Designing an antibody Fv against a Planococcaceae cytosolic protein

The target is a cytosolic protein from Planococcaceae, or possibly one domain of it. The site is a set of beta strands and connecting loops, with a helix alongside.

Target sequence: MKLINWSYAKRYNIKATFDEFPHVVVLFRQIGGYYFIYSMKGLTPEHVPGRREYVQMEYLLNKELGQLDAYLRRKSR

Starting heavy (VH) and light (VL) chains: VH: EVQLQQFGAELVKPGASVKISCKASGYNLTNLEIDWVKQSHGKSLEWIGDIDFKFGNTVYNQKFKGKATLTVDKSSSTAYMELRSLTSEDTAIYYCARYKDGALDHWGQGTSVTVSS VL: DIVMTQSPSSLSVSAGEKVTMSCKSSQSLLVEQIDYNFLAWYQQKPGQPPKLLISGASTRQSGVPDRFTGSGSGTDFTLTISSVQAEDLAVYYCQNDDPDGITFGAGTKLELK

Computed backbone of the complex, before any changes:
């Protein structure tokens, strides 16, 4: 999986696209020094990211923005 | 640690404009995001909008579009809010605050704006 | 628009008593992916700016006494003061954070009998 494009939206949110889901716009929000996926637009029923792809998207974006250390130290419940 | 400095009072006439400042000091100000909050005497808090220092991008509460204009000066680490066409309804204390992780964790002392006829 | 409803509007209690106040949002503030509620609590004493007490519904800010506890998730949130002190006389506000902006509740005023 490759990150194709990203840009800043309002309030430091991020819009991004990924090669495996080219018509999906992924919206990220910032928390605790890293970015998490807040929403996705353009999903189709036959091609929905699984947990692995979800984590890959977050990994790639946080690496690109220099927040990988904060991302890898995150804890989710 | 971030500190926000506001100056205490502005007395202005109806129909005039006022520009109030919020000077930031401390560490790592390049990604600073400042929110502005109105409080009329004895009333609740109203969010006006926010601005980021890096890009100057703004979001406004719809109620304050056309009333408030938010700007930043990166070289002085200062955020500004201009209120135009002042009326008695604009008489309030105006706070600036730092946004982080869904909350406003540092607040200025507020600027009291009084609009007198 | 998200509506924040605080209750009661005021409380009158004796020092040392337990106080509980409610904040309800018209929409869920929980982001399930990170198990995080975009909900904050503020204390405002007379003549002072608001002070952040609680972020993420339950996380106390540095320097906030242990007697302050935030709880709840989704749409229903509670601020509890386990043993009220004279210095806790204030108005308490809840706040949501949404990508389109911030909304505050109307506040709960805490008074001593």
């Amino acid at each position: 999986m490759k990150l194709i494009n990203w840009s800043y939206a309002k309030r430091y949110n991020i819009k991004a696209t990924f090669d495996e889901f080219p018509h999906v716009v992924v919206l990220f929000r910032q928390i605790g020094g890293y970015y998490f996926i807040y929403s996705m637009k353009g999903l189709t029923p036959e091609h929905v990211p699984g947990r692995r792809e979800y984590v890959q998207m977050e990994y790639l974006l946080n690496k690109e923005l220099g927040q990988l250390d904060a991302y890898l130290r995150r804890k989710s419940r | 640690e971030v500190q926000l400095q506001q100056f205490g009072a502005e007395l202005v006439k109806p129909g005039a404009s006022v520009k109030i400042s919020c000077k930031a000091s401390g560490y790592n100000l390049t990604n600073l995001e400042i929110d502005w909050v109105k409080q009329s005497h004895g009333k609740s808090l109203e969010w006006i909008g926010d601005i980021d220092f890096k890009f100057g991008n703004t979001v406004y509460n719809q109620k304050f579009k056309g009333k408030a204009t938010l700007t930043v000066d990166k070289s002085s680490s200062t955020a500004y809010m201009e209120l135009r066409s002042l009326t008695s309804e604009d008489t309030a204390i105006y706070y600036c605050a730092r946004y982080k992780d869904g909350a406003l964790d540092h607040w200025g002392q507020g600027t009291s704006v009084t609009v007198s006829s | 628009d998200i509506v924040m409803t605080q209750s009661p509007s005021s409380l009158s209690v004796s020092a040392g008593e337990k106080v509980t106040m409610s904040c309800k949002s018209s929409q869920s503030l929980l982001v399930e992916q990170i198990d995080y509620n975009f909900l904050a609590w503020y204390q405002q004493k007379p003549g002072q700016p608001p002070k952040l007490l609680i972020s993420g519904a339950s996380t106390r800010q540095s320097g906030v006494p242990d007697r302050f506890t935030g709880s709840g998730s989704g749409t229903d949130f509670t601020l509890t003061i386990s043993s009220v002190q004279a210095e806790d006389l204030a108005v308490y506000y809840c706040q949501n954070d949404d990508p389109d902006g911030i909304t505050f509740g109307a506040g709960t005023k805490l008074e001593l009998k």

All structures and binding changes here are computational predictions, not observations. Numbering is sequential along each chain, and binder residues are labelled heavy or light. At the start, heavy Asp50 and light Asp97 form salt bridges with target Arg11, heavy CDR-H2 lies against target Tyr8 and Tyr12, and light CDR-L1 covers target Ile31 and Phe36. Each candidate is built on the running best and compared with it.

The first candidate has tyrosine in place of heavy Phe55, glycine in place of heavy Asp101 and tyrosine in place of light Ile102. It is predicted to weaken binding greatly and is dropped. No reliable pose emerges, so the cause is uncertain. Glycine does remove a side chain that lay against target Ile31 and hydrogen-bonded to the backbone of target Gly32.

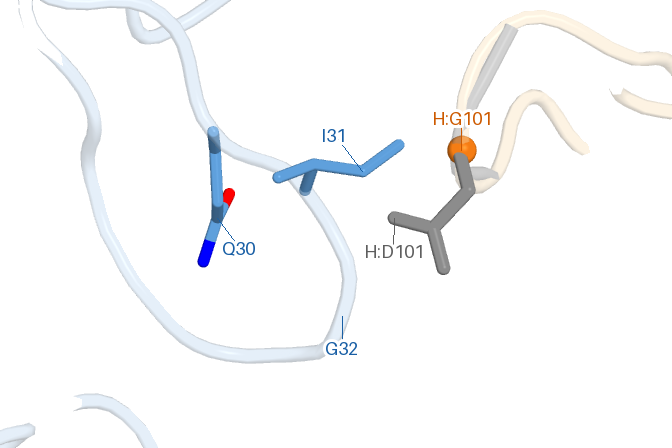
Glycine in place of heavy Asp101, laid onto the earlier pose near target Gln30, Ile31 and Gly32, with the old side chain gray, the new residue orange and the target blue. Dashes in these pictures mark polar contacts in a single prediction; only those that persist from model to model count as bonds in the text.

Arginine in place of heavy Lys54, with tyrosine in place of light Gln33, is computed to be favorable and becomes the running best. Heavy Arg54 keeps the packing on target Tyr12 and adds a backbone hydrogen bond. Where glutamine only grazed the target, light Tyr33 packs against its Phe36, Ile37, Tyr54 and Glu58, hydrogen-bonding to Glu58 and the Ile37 backbone. A ring with a polar tip plausibly suits this mixed surface, though either substitution could supply the gain.

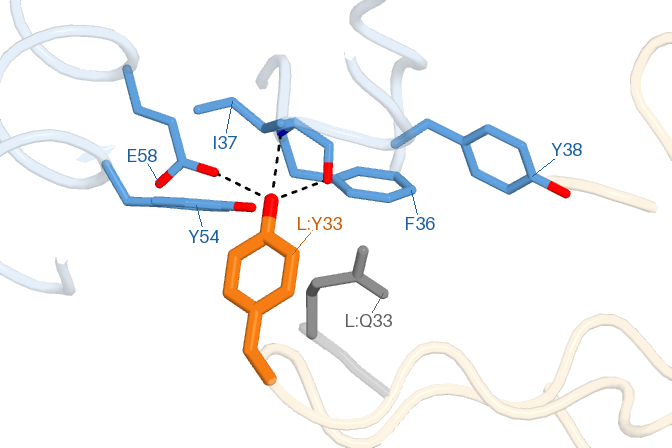
Tyrosine in place of light Gln33, with target Phe36, Ile37, Tyr38, Tyr54 and Glu58.

Next come glutamine in place of heavy Phe55 and tyrosine in place of light Leu30. The pair is predicted to weaken binding and is set aside. Glutamine loses the phenylalanine's packing on target Tyr8 and Tyr12, and neighboring heavy residues lose contacts with that Tyr12, which may explain the result. Light position 30 makes no lasting contact in either form.

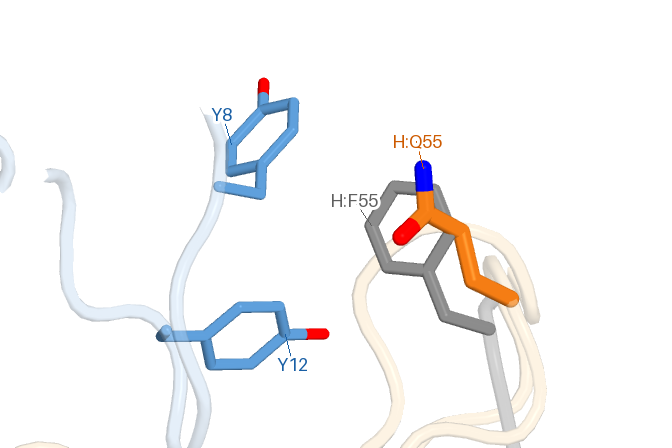
Glutamine in place of heavy Phe55, with target Tyr8 and Tyr12.

Another candidate has asparagine in place of heavy Phe55, leucine in place of heavy Asn57 and tyrosine in place of heavy Val59. Binding is predicted to strengthen, and all three are carried forward. Heavy Asn55 retains only the contact with target Tyr8, while heavy Leu57 adds nonpolar packing on target Tyr8 and Ala9. Heavy Tyr59, like valine, rests on target Lys10 and Arg11. Heavy Asp35 and the heavy Ile34 backbone gain hydrogen bonds to target Tyr12, suggesting that the interface resettles as a whole.

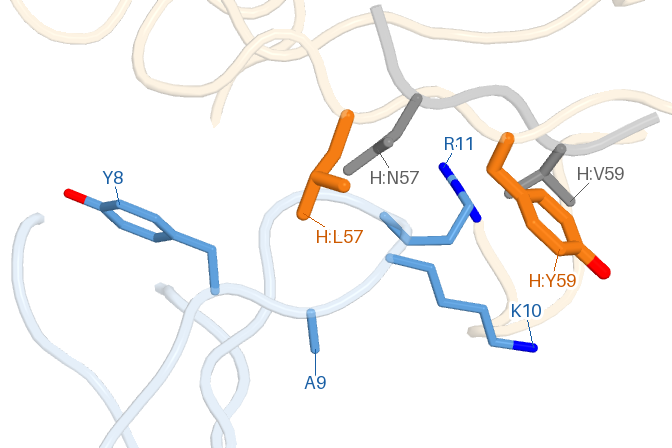
Tyrosine in place of heavy Val59 and leucine in place of heavy Asn57, with target Tyr8, Ala9, Lys10 and Arg11.

Tyrosine in place of heavy Asp52, with threonine in place of light Val31, is computed to be strongly unfavorable and is not kept. The tyrosine reaches target Tyr8 as well as Tyr12, but heavy Asn55 loses target Tyr8 and heavy Leu57 loses target Ala9, perhaps through crowding. The more polar threonine also gives up valine's packing on target Phe36.

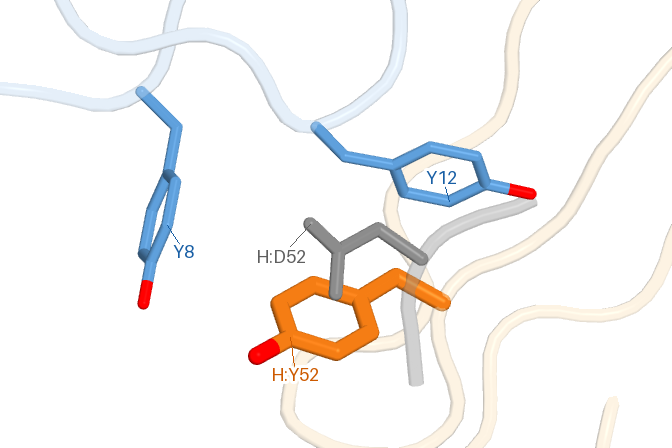
Tyrosine in place of heavy Asp52, with target Tyr8 and Tyr12.

With serine in place of heavy Asn31 and leucine in place of heavy Arg54, binding is predicted to weaken, so the running best stays. Neither residue at heavy 31 holds a steady contact. The arginine packed on target Tyr8 and hydrogen-bonded to target Tyr35. Leucine, shorter and without a polar tip, does neither, making it the likelier cause.

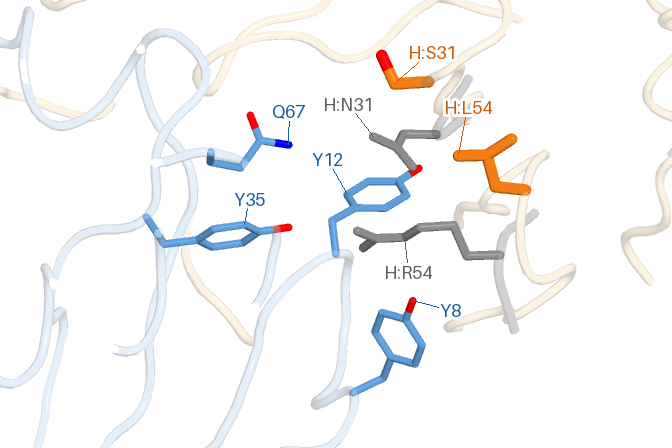
Leucine in place of heavy Arg54 and serine in place of heavy Asn31, with target Tyr8, Tyr12, Tyr35 and Gln67.

A candidate with leucine in place of light Tyr36 and lysine in place of light Gly101 is computed to be unfavorable and is dropped. Leucine still meets target Ile31, though light Ile34 no longer does. The lysine, like glycine, only brushes target Arg11. Thinner packing or repulsion between positive charges could be responsible.

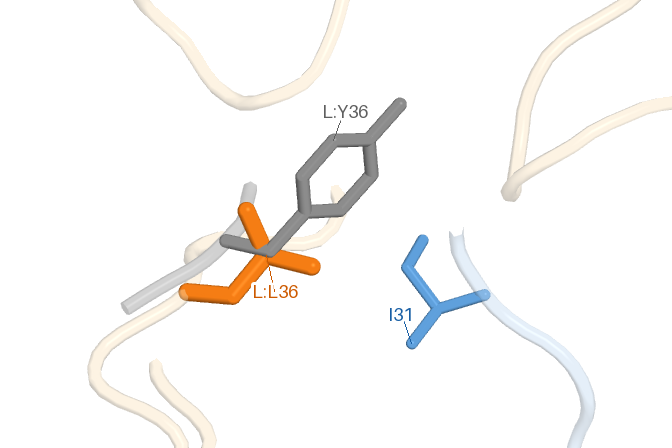
Leucine in place of light Tyr36, with target Ile31.

Tyrosine in place of heavy Asp35 and phenylalanine in place of heavy Tyr59 are together predicted to weaken binding sharply, and neither is kept. Heavy position 35 trades its hydrogen bond with target Tyr12 for packing and a hydrogen bond with target Arg11. The phenylalanine still rests on target Lys10 and Arg11, but heavy Arg54 and Asn55 leave target Tyr8. Swapping a small acid for a bulky ring may shift the pose.

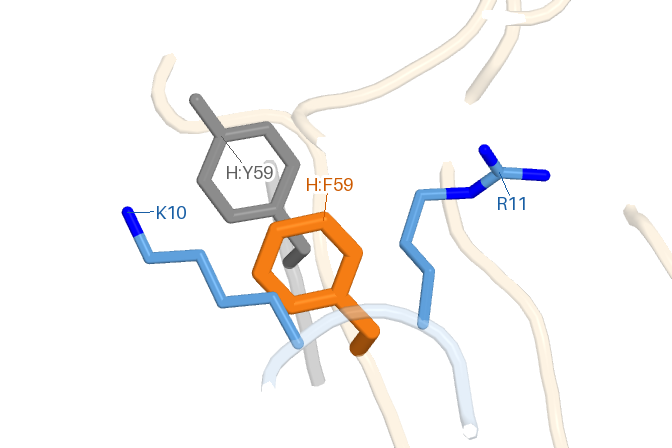
Phenylalanine in place of heavy Tyr59, with target Lys10 and Arg11.

The next candidate puts tyrosine in place of both heavy Glu33 and heavy Asp50, and tryptophan in place of light Ile102. It is computed to be highly unfavorable and is discarded. Without a trustworthy pose, its contacts are unknown. It removes the heavy Asp50 salt bridge with target Arg11 and may overfill the space around target Arg11 and Tyr12.

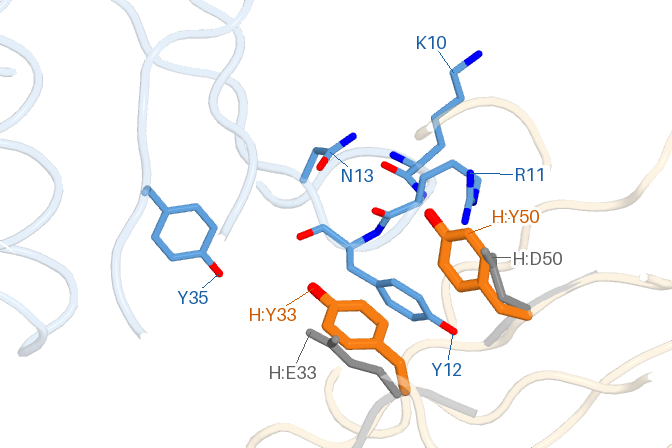
Tyrosines in place of heavy Glu33 and Asp50, laid onto the earlier pose near target Lys10, Arg11, Tyr12, Asn13 and Tyr35.

For glutamine in place of heavy Glu33 and glutamate in place of heavy Leu57, the prediction is weaker binding, and the running best stands. Glutamine preserves the packing on target Tyr12. Glutamate loses leucine's contacts with target Tyr8 and Ala9, suggesting that a charge suits this patch poorly.

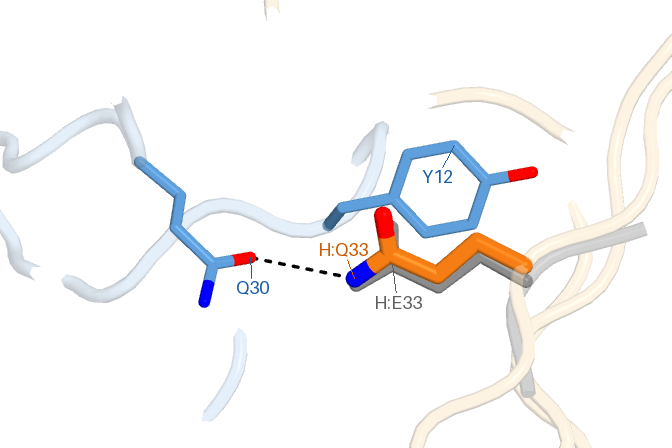
Glutamine in place of heavy Glu33, with target Tyr12 and Gln30.

Glycine in place of heavy Glu33, with threonine in place of light Ile102, is predicted to strengthen binding and gives a new running best. Glycine keeps little of the contact with target Tyr12, but heavy Leu32 now packs on target Tyr12 and Gln30. Threonine settles against target Arg11, which isoleucine only skimmed, and heavy Asp35 gains a salt bridge to that arginine. The smaller residues may allow a closer fit.

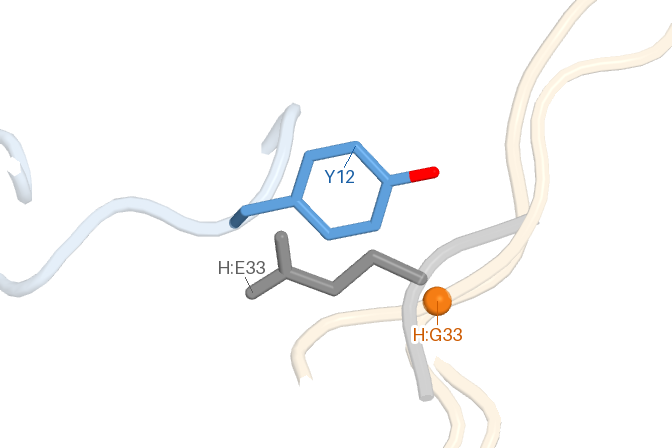
Glycine in place of heavy Glu33, with target Tyr12.

Tyrosine in place of light Phe38 and glutamate in place of light Thr102 are computed to be unfavorable and are not retained. The ring still covers target Arg29, Ile31 and Phe36. Glutamate forms a salt bridge with target Arg11, but that arginine loses its bridge to heavy Asp35 and its packing with heavy Asp50 and Tyr99. The added acid seems to compete with existing partners.

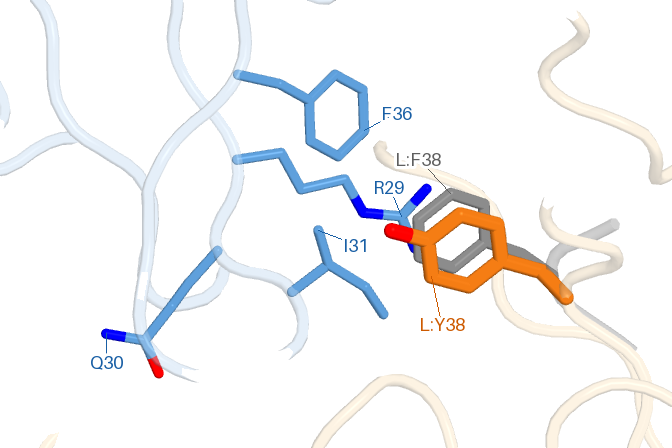
Tyrosine in place of light Phe38, with target Arg29, Gln30, Ile31 and Phe36.

Glutamate in place of heavy Asp50, with tryptophan in place of light Tyr33, leaves predicted binding about the same, so the running best stays. Glutamate keeps the salt bridge with target Arg11 and adds a hydrogen bond to its backbone. Tryptophan retains target Tyr54 and Glu58 and extends to target Arg51, Val55 and Arg77. Lost packing by heavy Leu32 and Trp47 may offset these gains.

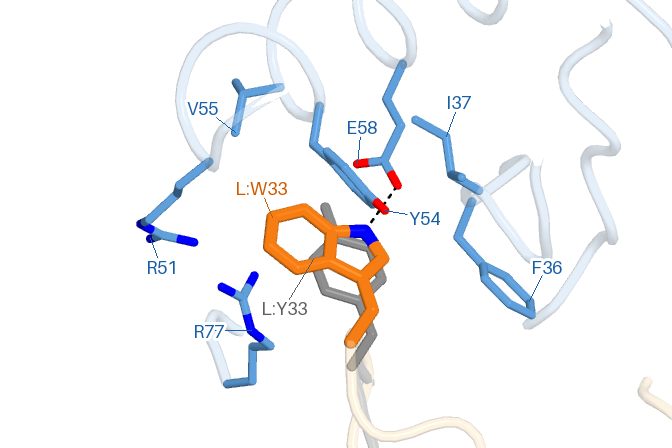
Tryptophan in place of light Tyr33, with target Phe36, Ile37, Arg51, Tyr54, Val55, Glu58 and Arg77.

Serine in place of light Asp98 and glycine in place of light Asp100 are computed to be roughly neutral and are not adopted. A hydrogen bond to target Tyr38 and a salt bridge to target Lys10 disappear, while heavy Tyr59 gains a hydrogen bond to that lysine. The two acids apparently contribute little, or are compensated for.

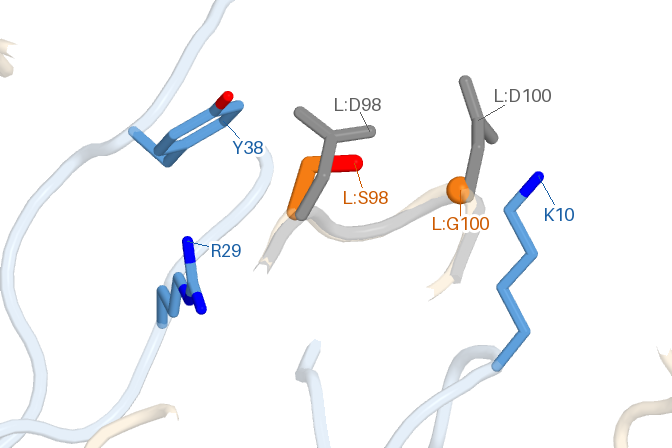
Serine in place of light Asp98 and glycine in place of light Asp100, with target Lys10, Arg29 and Tyr38.

Phenylalanine in place of heavy Asn55 and valine in place of heavy Tyr59 restore two starting residues. This is predicted to weaken binding greatly and is dropped. The two positions still touch target Tyr8 and Lys10, respectively, so their own contacts do not explain the loss. However, heavy Leu32 leaves target Tyr12 and Gln30, and heavy Arg54 loses its bond to the target Tyr12 backbone. Heavy Asn55, Tyr59 or both may help position their neighbors.

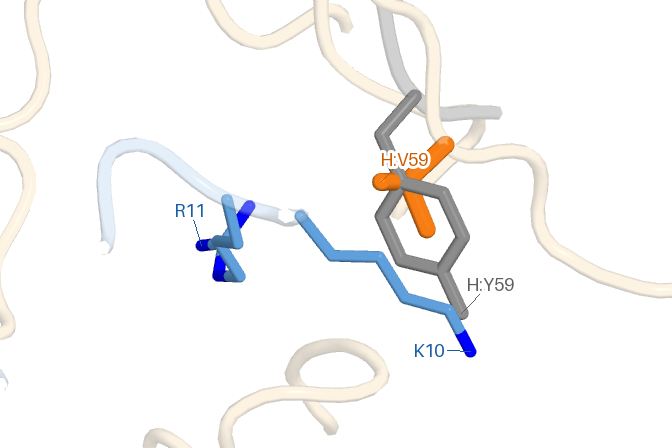
Valine in place of heavy Tyr59, with target Lys10 and Arg11.

Valine in place of heavy Ile34, with tryptophan in place of light Pro99, has little effect on computed binding and is not kept. Valine preserves the backbone hydrogen bond to target Tyr12. Tryptophan keeps proline's packing on target Leu27, Arg29 and Tyr38 and adds target Ala9, Lys10 and Asn13. The contacts do not explain why this wider coverage brings no gain.

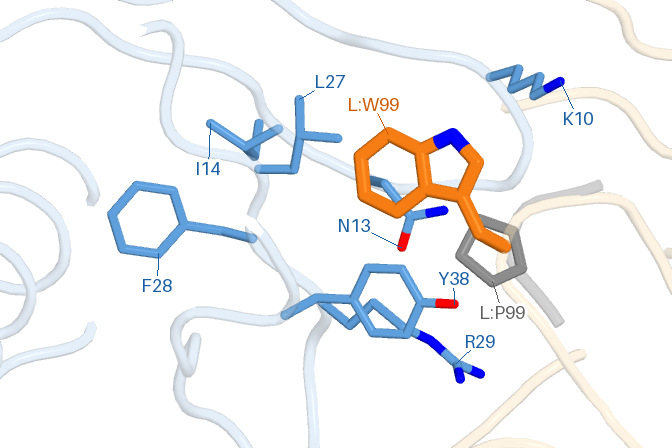
Tryptophan in place of light Pro99, with target Lys10, Asn13, Ile14, Leu27, Phe28, Arg29 and Tyr38.

The overall best carries heavy Gly33, Arg54, Asn55, Leu57 and Tyr59, and light Tyr33 and Thr102. It is predicted to bind far more strongly than the start, with a confidently modelled interface.

Final sequences: VH: EVQLQQFGAELVKPGASVKISCKASGYNLTNLGIDWVKQSHGKSLEWIGDIDFRNGLTYYNQKFKGKATLTVDKSSSTAYMELRSLTSEDTAIYYCARYKDGALDHWGQGTSVTVSS VL: DIVMTQSPSSLSVSAGEKVTMSCKSSQSLLVEYIDYNFLAWYQQKPGQPPKLLISGASTRQSGVPDRFTGSGSGTDFTLTISSVQAEDLAVYYCQNDDPDGTTFGAGTKLELK

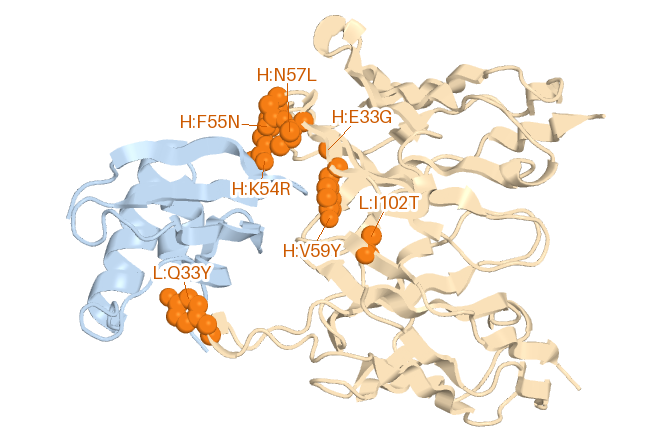
The final complex, with the target pale blue, the binder pale orange and side chains that differ from the start as orange spheres.

Substitutions were always made in groups, so preferences at single positions are inferences. The predictions favor a close fit around target Arg11 and Tyr12, with acids at heavy 35, heavy 50 and light 97, and small residues at heavy 33 and light 102. Along target Tyr8 to Lys10, they favor arginine at heavy 54, a nonpolar side chain at heavy 57, and heavy Asn55 together with heavy Tyr59. Target Ile31 and Phe36 appear to want the hydrophobic cover of light Val31, Tyr36 and Phe38, while target Tyr54 and Glu58 suit a hydrogen-bonding aromatic at light 33. The predictions argue against new bulky rings at heavy 33, 35, 50 or 52 or light 102, another acid beside target Arg11, and a negative charge at heavy 57.